A minibinder for a putative pterin-4-alpha-carbinolamine dehydratase

The surface this binder covers is formed by a helix, a neighbouring strand and the loops around them. It belongs to a putative pterin-4-alpha-carbinolamine dehydratase from Antricoccus suffuscus, and the binder is a 70-residue miniprotein. All structures and outcomes described here are computed predictions, not measurements.

Target sequence: MWTRAVAPDRSDGSSAGEHNGHMSDSAKTLTPENTSGELKGSAFTHTQNTLQATFDTGDFVGAVEFLNEVMPIAEELNHHPDVEVGYGKIAFTLSSHDVGGVTTRDLGLARRIDEVAHNRQS

Starting binder: RPPVTIEVDAGDEDSKRRFFARLERAVEEGSFTEEDVVRLPFGGGSLSPAERRRLFSLLLQLAAVIAAQQ

Computed backbone of the complex, before any changes:
């Protein structure tokens, strides 16, 4: 019989060196000038501190199917869009509400939504 | 029935209750017309993760009911 007396002490207990730099790197807002290159060929435009796009889907069921492909991505990225679902249209508005503007997280989500739209055009 | 815009006002719990009730009613009735719109504030933290999942589940139900009628 053996006990796991070793497991708790290898870490040297509580660390005094907690690392706090992570959030500051991703919090910077971007201007339309900063995002214009990344948005070439994108359905998204940078307007009023958001990225906005609208896609035609044919009907309500098509709009919900589009959203069903986007939401797993939003959960994976832990970054969610504001969405408007109408008859045959779906619109996405992306922003980082914690900083009040567009960040690289919004650009990443926009690129993924563009990919969904491209794949549905077949 | 009159056309509706189904939306929630961020930070207003009564608005959220009315929003979910109206969407639940749409599911029960199986209707969404070209004059109707649903606004889904998934960003910004106005909905909890559970509320976001509930809202999306209702949309899937509505789409399934509408598809079954066609």
């Amino acid at each position: 019989m053996w006990t796991r007396a070793v497991a708790p002490d290898r870490s040297d207990g509580s660390s005094a060196g907690e690392h706090n730099g992570h959030m500051s790197d991703s919090a910077k807002t971007l201007t339309p000038e900063n995002t214009s290159g990344e948005l070439k060929g994108s359905a998204f435009t940078h307007t009023q501190n958001t990225l906005q796009a609208t896609f035609d889907t044919g009907d309500f069921v098509g709009a919900v199917e589009f959203l069903n492909e986007v939401m797993p991505i939003a959960e994976e990225l832990n970054h969610h869009p504001d969405v408007e679902v109408g008859y045959g249209k779906i619109a996405f508005t992306l922003s980082s509400h914690d900083v009040g503007g567009v960040t690289t997280r919004d650009l990443g989500l926009a690129r993924r939504i563009d990919e969904v739209a491209h794949n549905r055009q077949s | 029935r009159p056309p509706v815009t189904i939306e929630v006002d961020a930070g207003d719990e009564d608005s959220k209750r009315r929003f979910f009730a109206r969407l639940e009613r749409a599911v029960e009735e199986g209707s969404f017309t070209e004059e109707d719109v649903v606004r889904l504030p998934f960003g910004g933290g106005s909905l909890s993760p559970a509320e976001r999942r509930r809202l999306f589940s209702l949309l899937l139900q509505l789409a399934a009911v509408i598809a079954a009628q066609q």

At the start, the binder's second strand pairs with the target's strand at Val83 and Val85, while its second helix lies against the target's Phe60, Val64, Leu67, Asn68 and Met71. Each trial makes one edit to the current lead, initially the starting binder, and is compared with it.

What does T33Y do in the loop before the binder's second strand? It gives a better predicted binder, which becomes the current lead. Tyr33 only grazes the target's Tyr87, as the threonine did, so its own contacts do not explain the gain. The effect may be indirect, since the binder's Phe42 now reaches the target's Leu67.

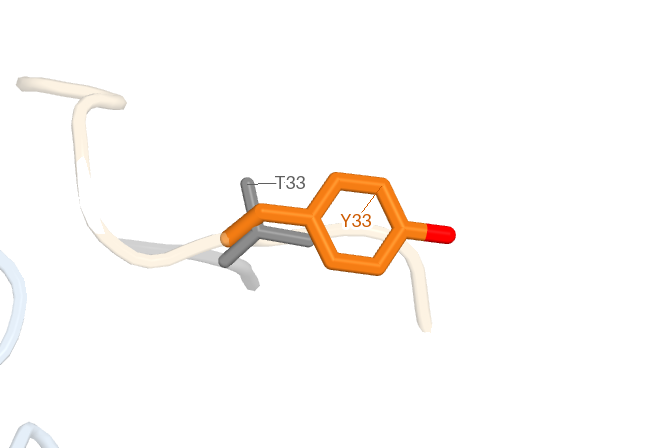
T33Y, with no target residue near enough to draw; close-ups show the old side chain in gray, the new one in orange and target residues in blue. Only one of the repeated predictions is pictured each time, with dashes for its possible hydrogen bonds; the text counts only contacts that most of the models share.

How does F56H fare in the binder's second helix? Computed binding goes up, and the edit is carried forward with T33Y. Phe56 lay against the target's Leu67 and Asn68, whereas His56 keeps only Asn68. The binder resettles, with its Leu40 taking up the contact with Leu67 and its Leu59 meeting the target's Phe60. A smaller, polar ring plausibly makes a better neighbour for an asparagine amide.

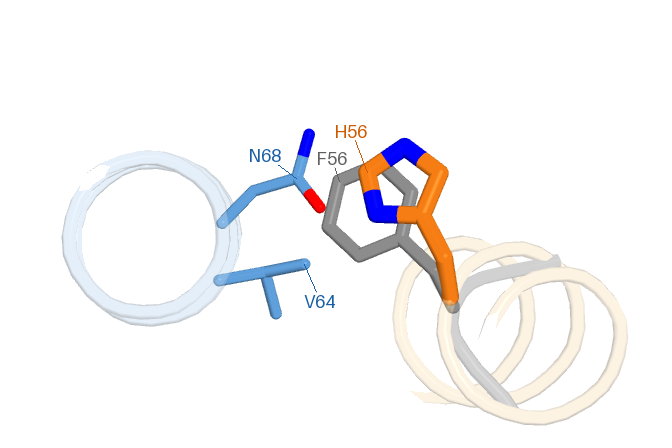
F56H with the target's Val64 and Asn68, the old binder overlaid on the new pose.

What comes of A63L, further along that helix? The design ranks far lower. Ala63 sat against the target's Phe60 and Val61, and leucine adds Val64. But the binder moves, separating its Leu40 from the target's Leu67 and its Leu60 from Val64. The larger side chain probably wedges apart surfaces that alanine lets fit closely.

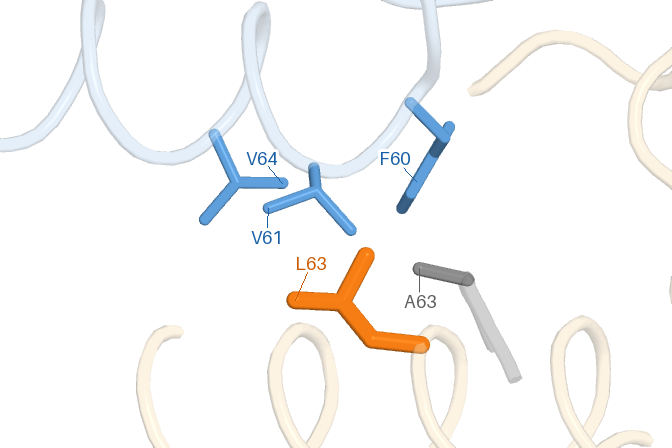
A63L with the target's Phe60, Val61 and Val64.

Does V37A, in the binder's second strand, make a difference? The ranking hardly moves, and the current lead stays. Val37 only brushed the target's Glu84, Val85 and Gly86, while alanine rests against Glu84. The valine side chain seems to contribute little.

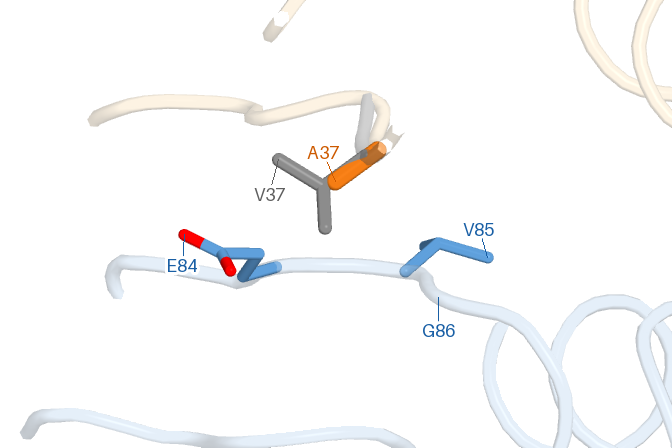
V37A with the target's Glu84, Val85 and Gly86.

What happens with F32V in the binder's loop? The modelled interaction gets much weaker. Phe32 lay against the target's Phe60, but valine finds no lasting partner. The binder repositions, and its Glu34 leaves the target's Tyr87 for Asp59 and Phe60. A short, branched side chain apparently cannot replace the meeting of aromatic rings.

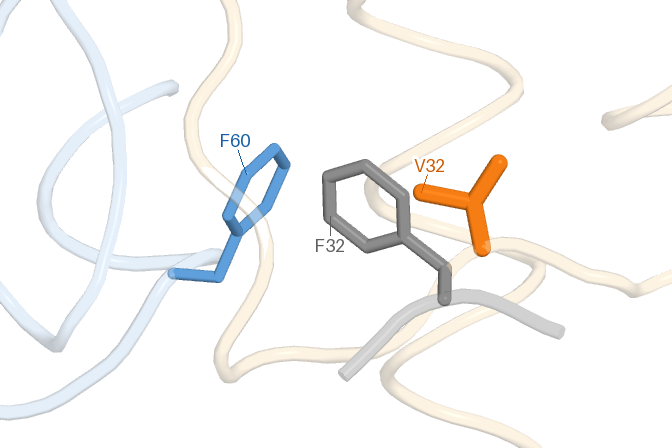
F32V with the target's Phe60.

How does the binder's second strand take L40N? The result is a far poorer predicted binder. Asn40 keeps the backbone hydrogen bond to the target's Val83 but gives up leucine's contact with Leu67. As the binder moves, its Gly43 also loses a backbone bond to the target's Pro81. A polar amide is probably a poor fit beside these hydrophobic residues, even with its own backbone still paired.

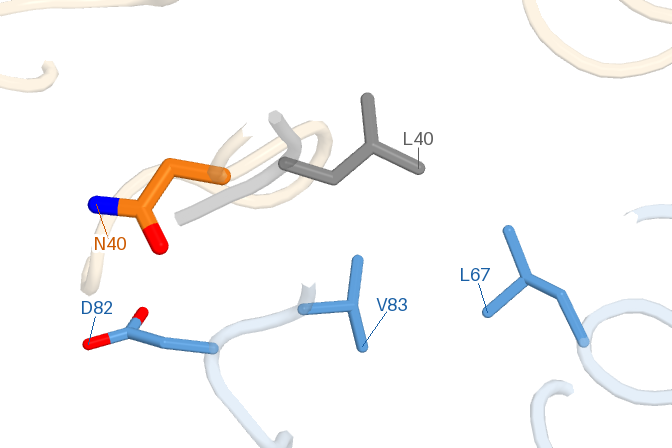
L40N with the target's Leu67, Asp82 and Val83.

What follows from V38A in the same strand? Computed binding goes down sharply. Val38 made a backbone hydrogen bond with the target's Val85, whereas Ala38 holds no consistent contact, and the displaced binder also loses the bond from its Gly43 to the target's Pro81. Alanine has the same backbone groups but favors strands less, so valine may help hold this segment in shape for pairing.

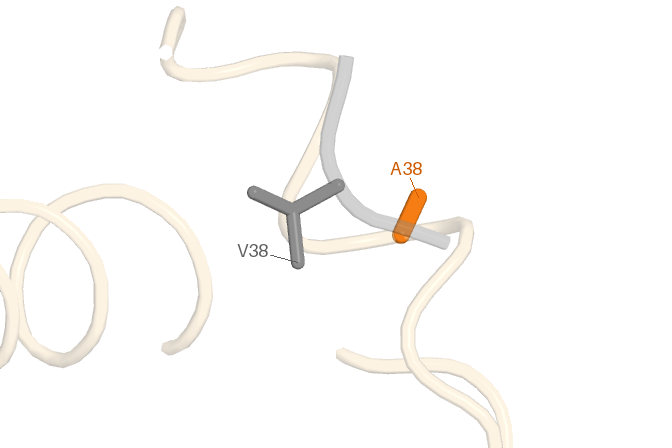
V38A, the old binder overlaid on the new pose, with no target residue near enough to draw.

And what of V38N at that position? It ranks far below the current lead. The prediction cannot place this binder reliably, so no new contacts can be set against valine's bond to the target's Val85. Asparagine is close to valine in size, but its polarity and low preference for strands may count against it.

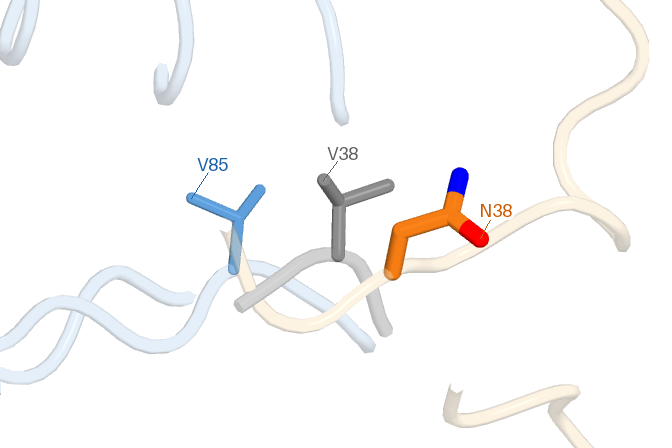
V38N with the target's Val85.

What does V37I do one residue earlier? Computed binding stays about level. Isoleucine leans on the target's Glu84, which valine only skimmed. As with alanine, a change in hydrophobic bulk here seems to matter little, and the edit is not kept.

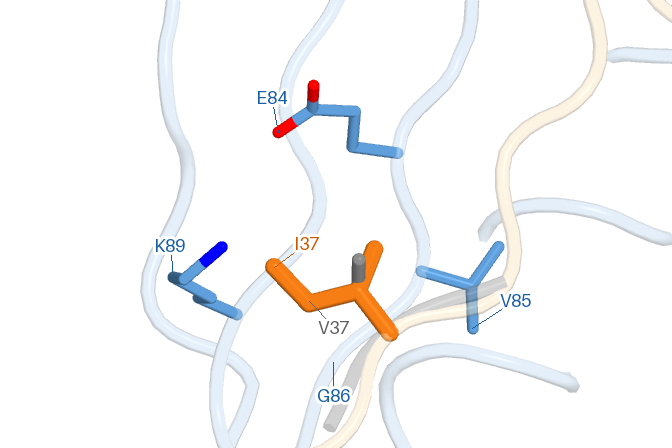
V37I with the target's Glu84, Val85, Gly86 and Lys89.

How does L62F fare in the binder's second helix? It makes a poorer predicted binder. Phe62 presses against the target's Phe60, which leucine only grazed, but the binder adjusts its seat. Its Leu59 loses Phe60, its Leu40 loses the target's Leu67, and its Phe42 loses a backbone hydrogen bond to the target's Asp82. The added ring seems to cost more elsewhere than it gains locally.

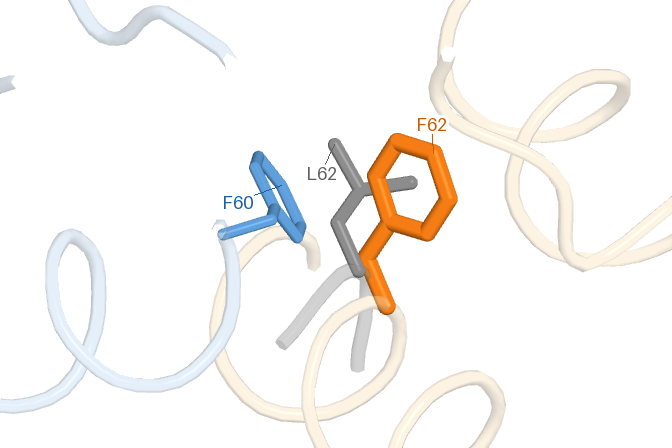
L62F with the target's Phe60, the old binder overlaid on the new pose.

What is the effect of V38F in the binder's second strand? The modelled interaction becomes far weaker. Phe38 retains the backbone bond to the target's Val85 and adds contact with Phe60, yet the binder rearranges, losing the contacts of its Leu59 with Phe60 and its Phe42 with the target's Asp82. Taken with the alanine and asparagine variants, this suggests a place fitted to valine's compact, branched, nonpolar shape.

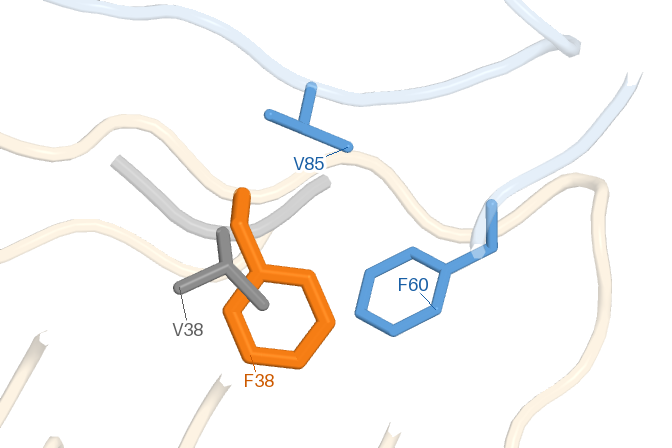
V38F with the target's Phe60 and Val85.

What does F32L bring to the binder's loop? The design ranks much lower. Leucine still reaches the target's Phe60, but the binder tilts into a different arrangement, in which its Leu59 loses Phe60 and its Leu60 loses the target's Val64. Since both valine and leucine fall short, the broad aromatic ring probably matters more than simply having a hydrophobic contact.

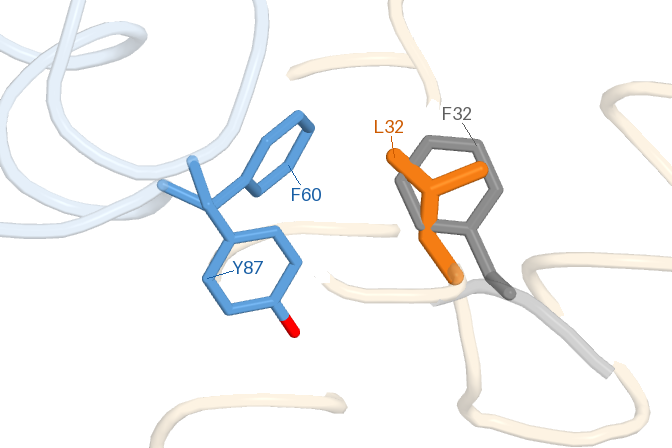
F32L with the target's Phe60 and Tyr87.

Does L59M change things in the binder's second helix? The modelled interaction is essentially unchanged. Methionine keeps leucine's contacts with the target's Phe60 and Val64 and extends to Val85. Its flexible, nonpolar chain appears to fit, but the extra reach brings no advantage and the current lead stands.

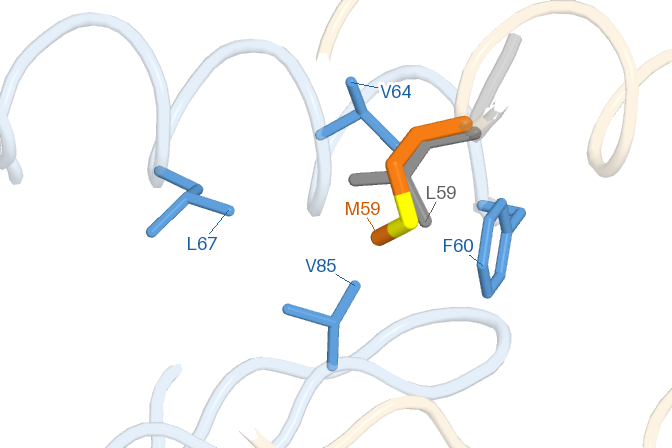
L59M with the target's Phe60, Val64, Leu67 and Val85.

What about L47M, in the loop after the binder's second strand? It ranks about the same and is not adopted. Neither side chain stays in touch with the target, which may be why the swap is tolerated. The binder's Leu59 loses contact with the target's Phe60, at no evident cost.

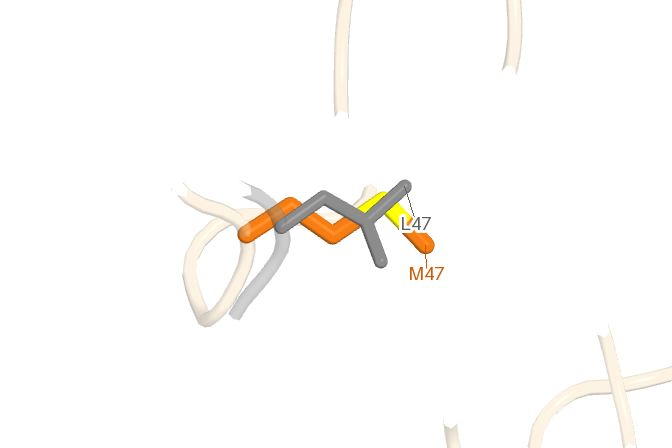
L47M, with no target residue near enough to draw.

How does a charge introduced by V37R affect the binder's second strand? Computed binding holds roughly steady. Arginine goes beyond valine's glancing contacts, lying against the target's Glu84 and Gly86 and forming a salt bridge with Glu84. Surface salt bridges often gain little because they compete with water, and this position seems indifferent to all the side chains tried. The current lead is unchanged.

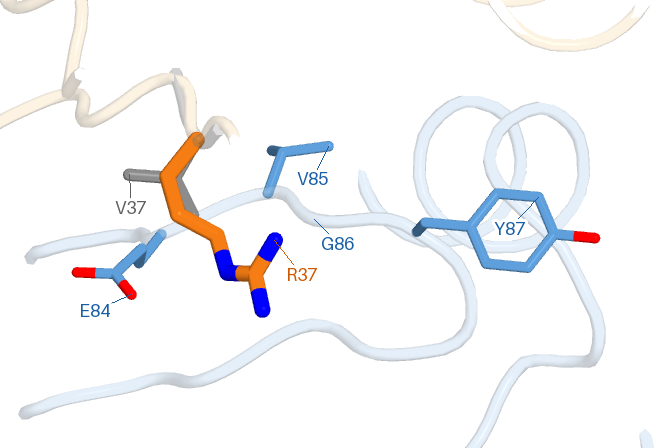
V37R with the target's Glu84, Val85, Gly86 and Tyr87.

What comes of L59I in the binder's second helix? The modelled interaction gets stronger, and the edit joins T33Y and F56H in the current lead. Ile59 keeps the target's Val64 but lets go of Phe60. The binder settles differently, and its Glu34 leaves the target's Tyr87 to lie against Asp59 and Phe60 and hydrogen-bond to the backbone of Phe60. Some contacts go, including that of the binder's Leu40 with the target's Leu67. Isoleucine branches closer to the backbone than leucine or methionine, which may allow a better overall fit.

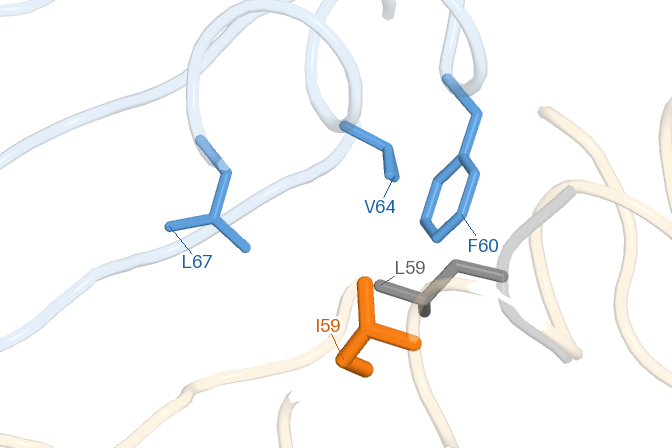
L59I with the target's Phe60, Val64 and Leu67.

What does G43P do just beyond the binder's second strand? It yields a much poorer predicted binder. Gly43 made backbone hydrogen bonds to the target's Pro81 and Asp82, and proline keeps neither. The binder's Arg52 also loses its hydrogen bond to the target's His80. Proline lacks a backbone NH and cannot bend as glycine does, which probably accounts for the loss.

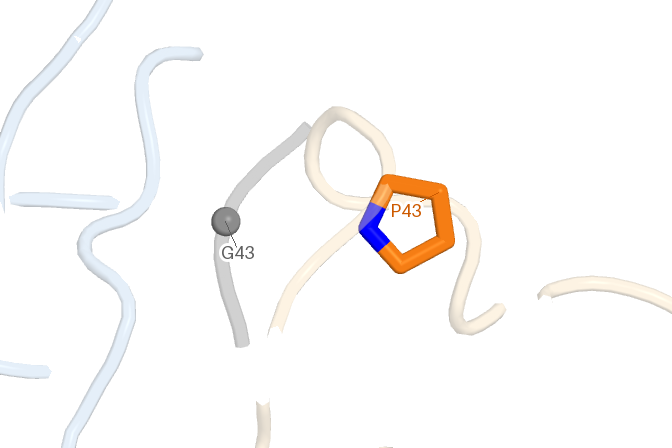
G43P, the old binder overlaid on the new pose, with no target residue near enough to draw.

How does D36V fare just before that strand? Computed binding drops a long way, and the current lead stays. Asp36 only skirted the target's Val85, Gly86 and Tyr87, and valine does the same with Val85 and Gly86, so direct contacts explain little. The binder's Val38 loses its contact with the target's Phe60, hinting that aspartate may help shape the loop entering the strand.

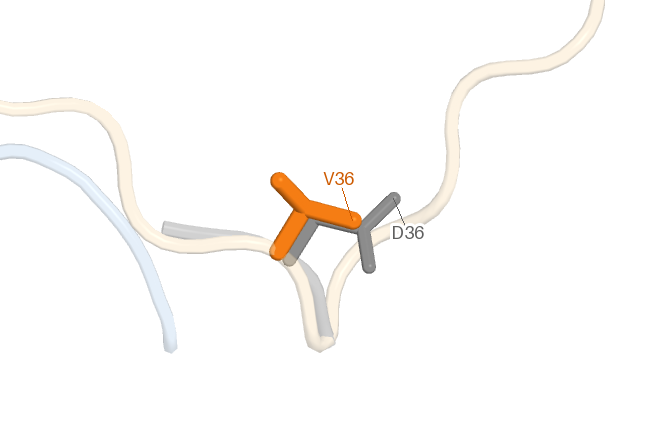
D36V, with no target residue near enough to draw.

The best design overall carries T33Y, F56H and L59I. It ranks far higher than the starting binder, and its interface is predicted with confidence.

Final binder: RPPVTIEVDAGDEDSKRRFFARLERAVEEGSFYEEDVVRLPFGGGSLSPAERRRLHSLILQLAAVIAAQQ

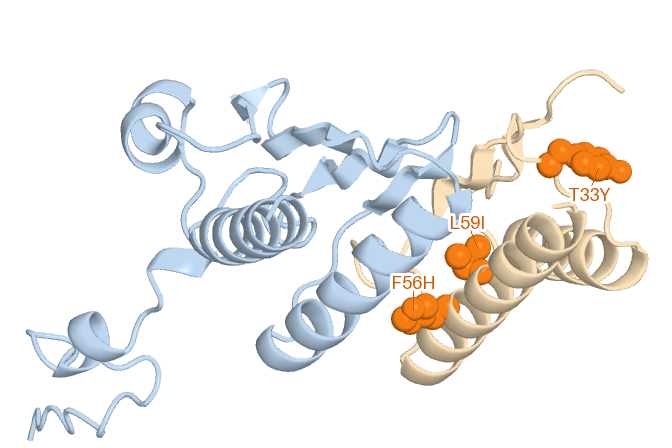
The whole final complex, with the target in pale blue, the binder in pale orange and the side chains that differ from the start as orange spheres.

So what does this target want from a binder? The predictions favor a strand that pairs with the target's Val83 and Val85, with compact valine at binder position 38 and hydrophobic leucine at 40, followed by a flexible Gly43 bonding to the target's Pro81 and Asp82. Around the target's Phe60 and Val64, they favor an aromatic ring at binder position 32, isoleucine at 59, leucine over phenylalanine at 62 and a small alanine at 63. Histidine suits position 56, where in the final model it hydrogen-bonds to the target's Asn68. Tyr33 and Asp36 are also preferred in the binder's loop, although their contacts do not show why.

The final model also sets the binder's Phe42 against the target's Leu67, Met71 and Val83, and pairs its Arg39 and Arg52 with the target's Glu84 and Glu75, though no trial edits these residues. Binder positions 37 and 47 tolerate the changes tried. The predictions argue against extra bulk near the target's Phe60, asparagine at binder positions 38 and 40, shrinking Phe32 or Val38, and proline at 43.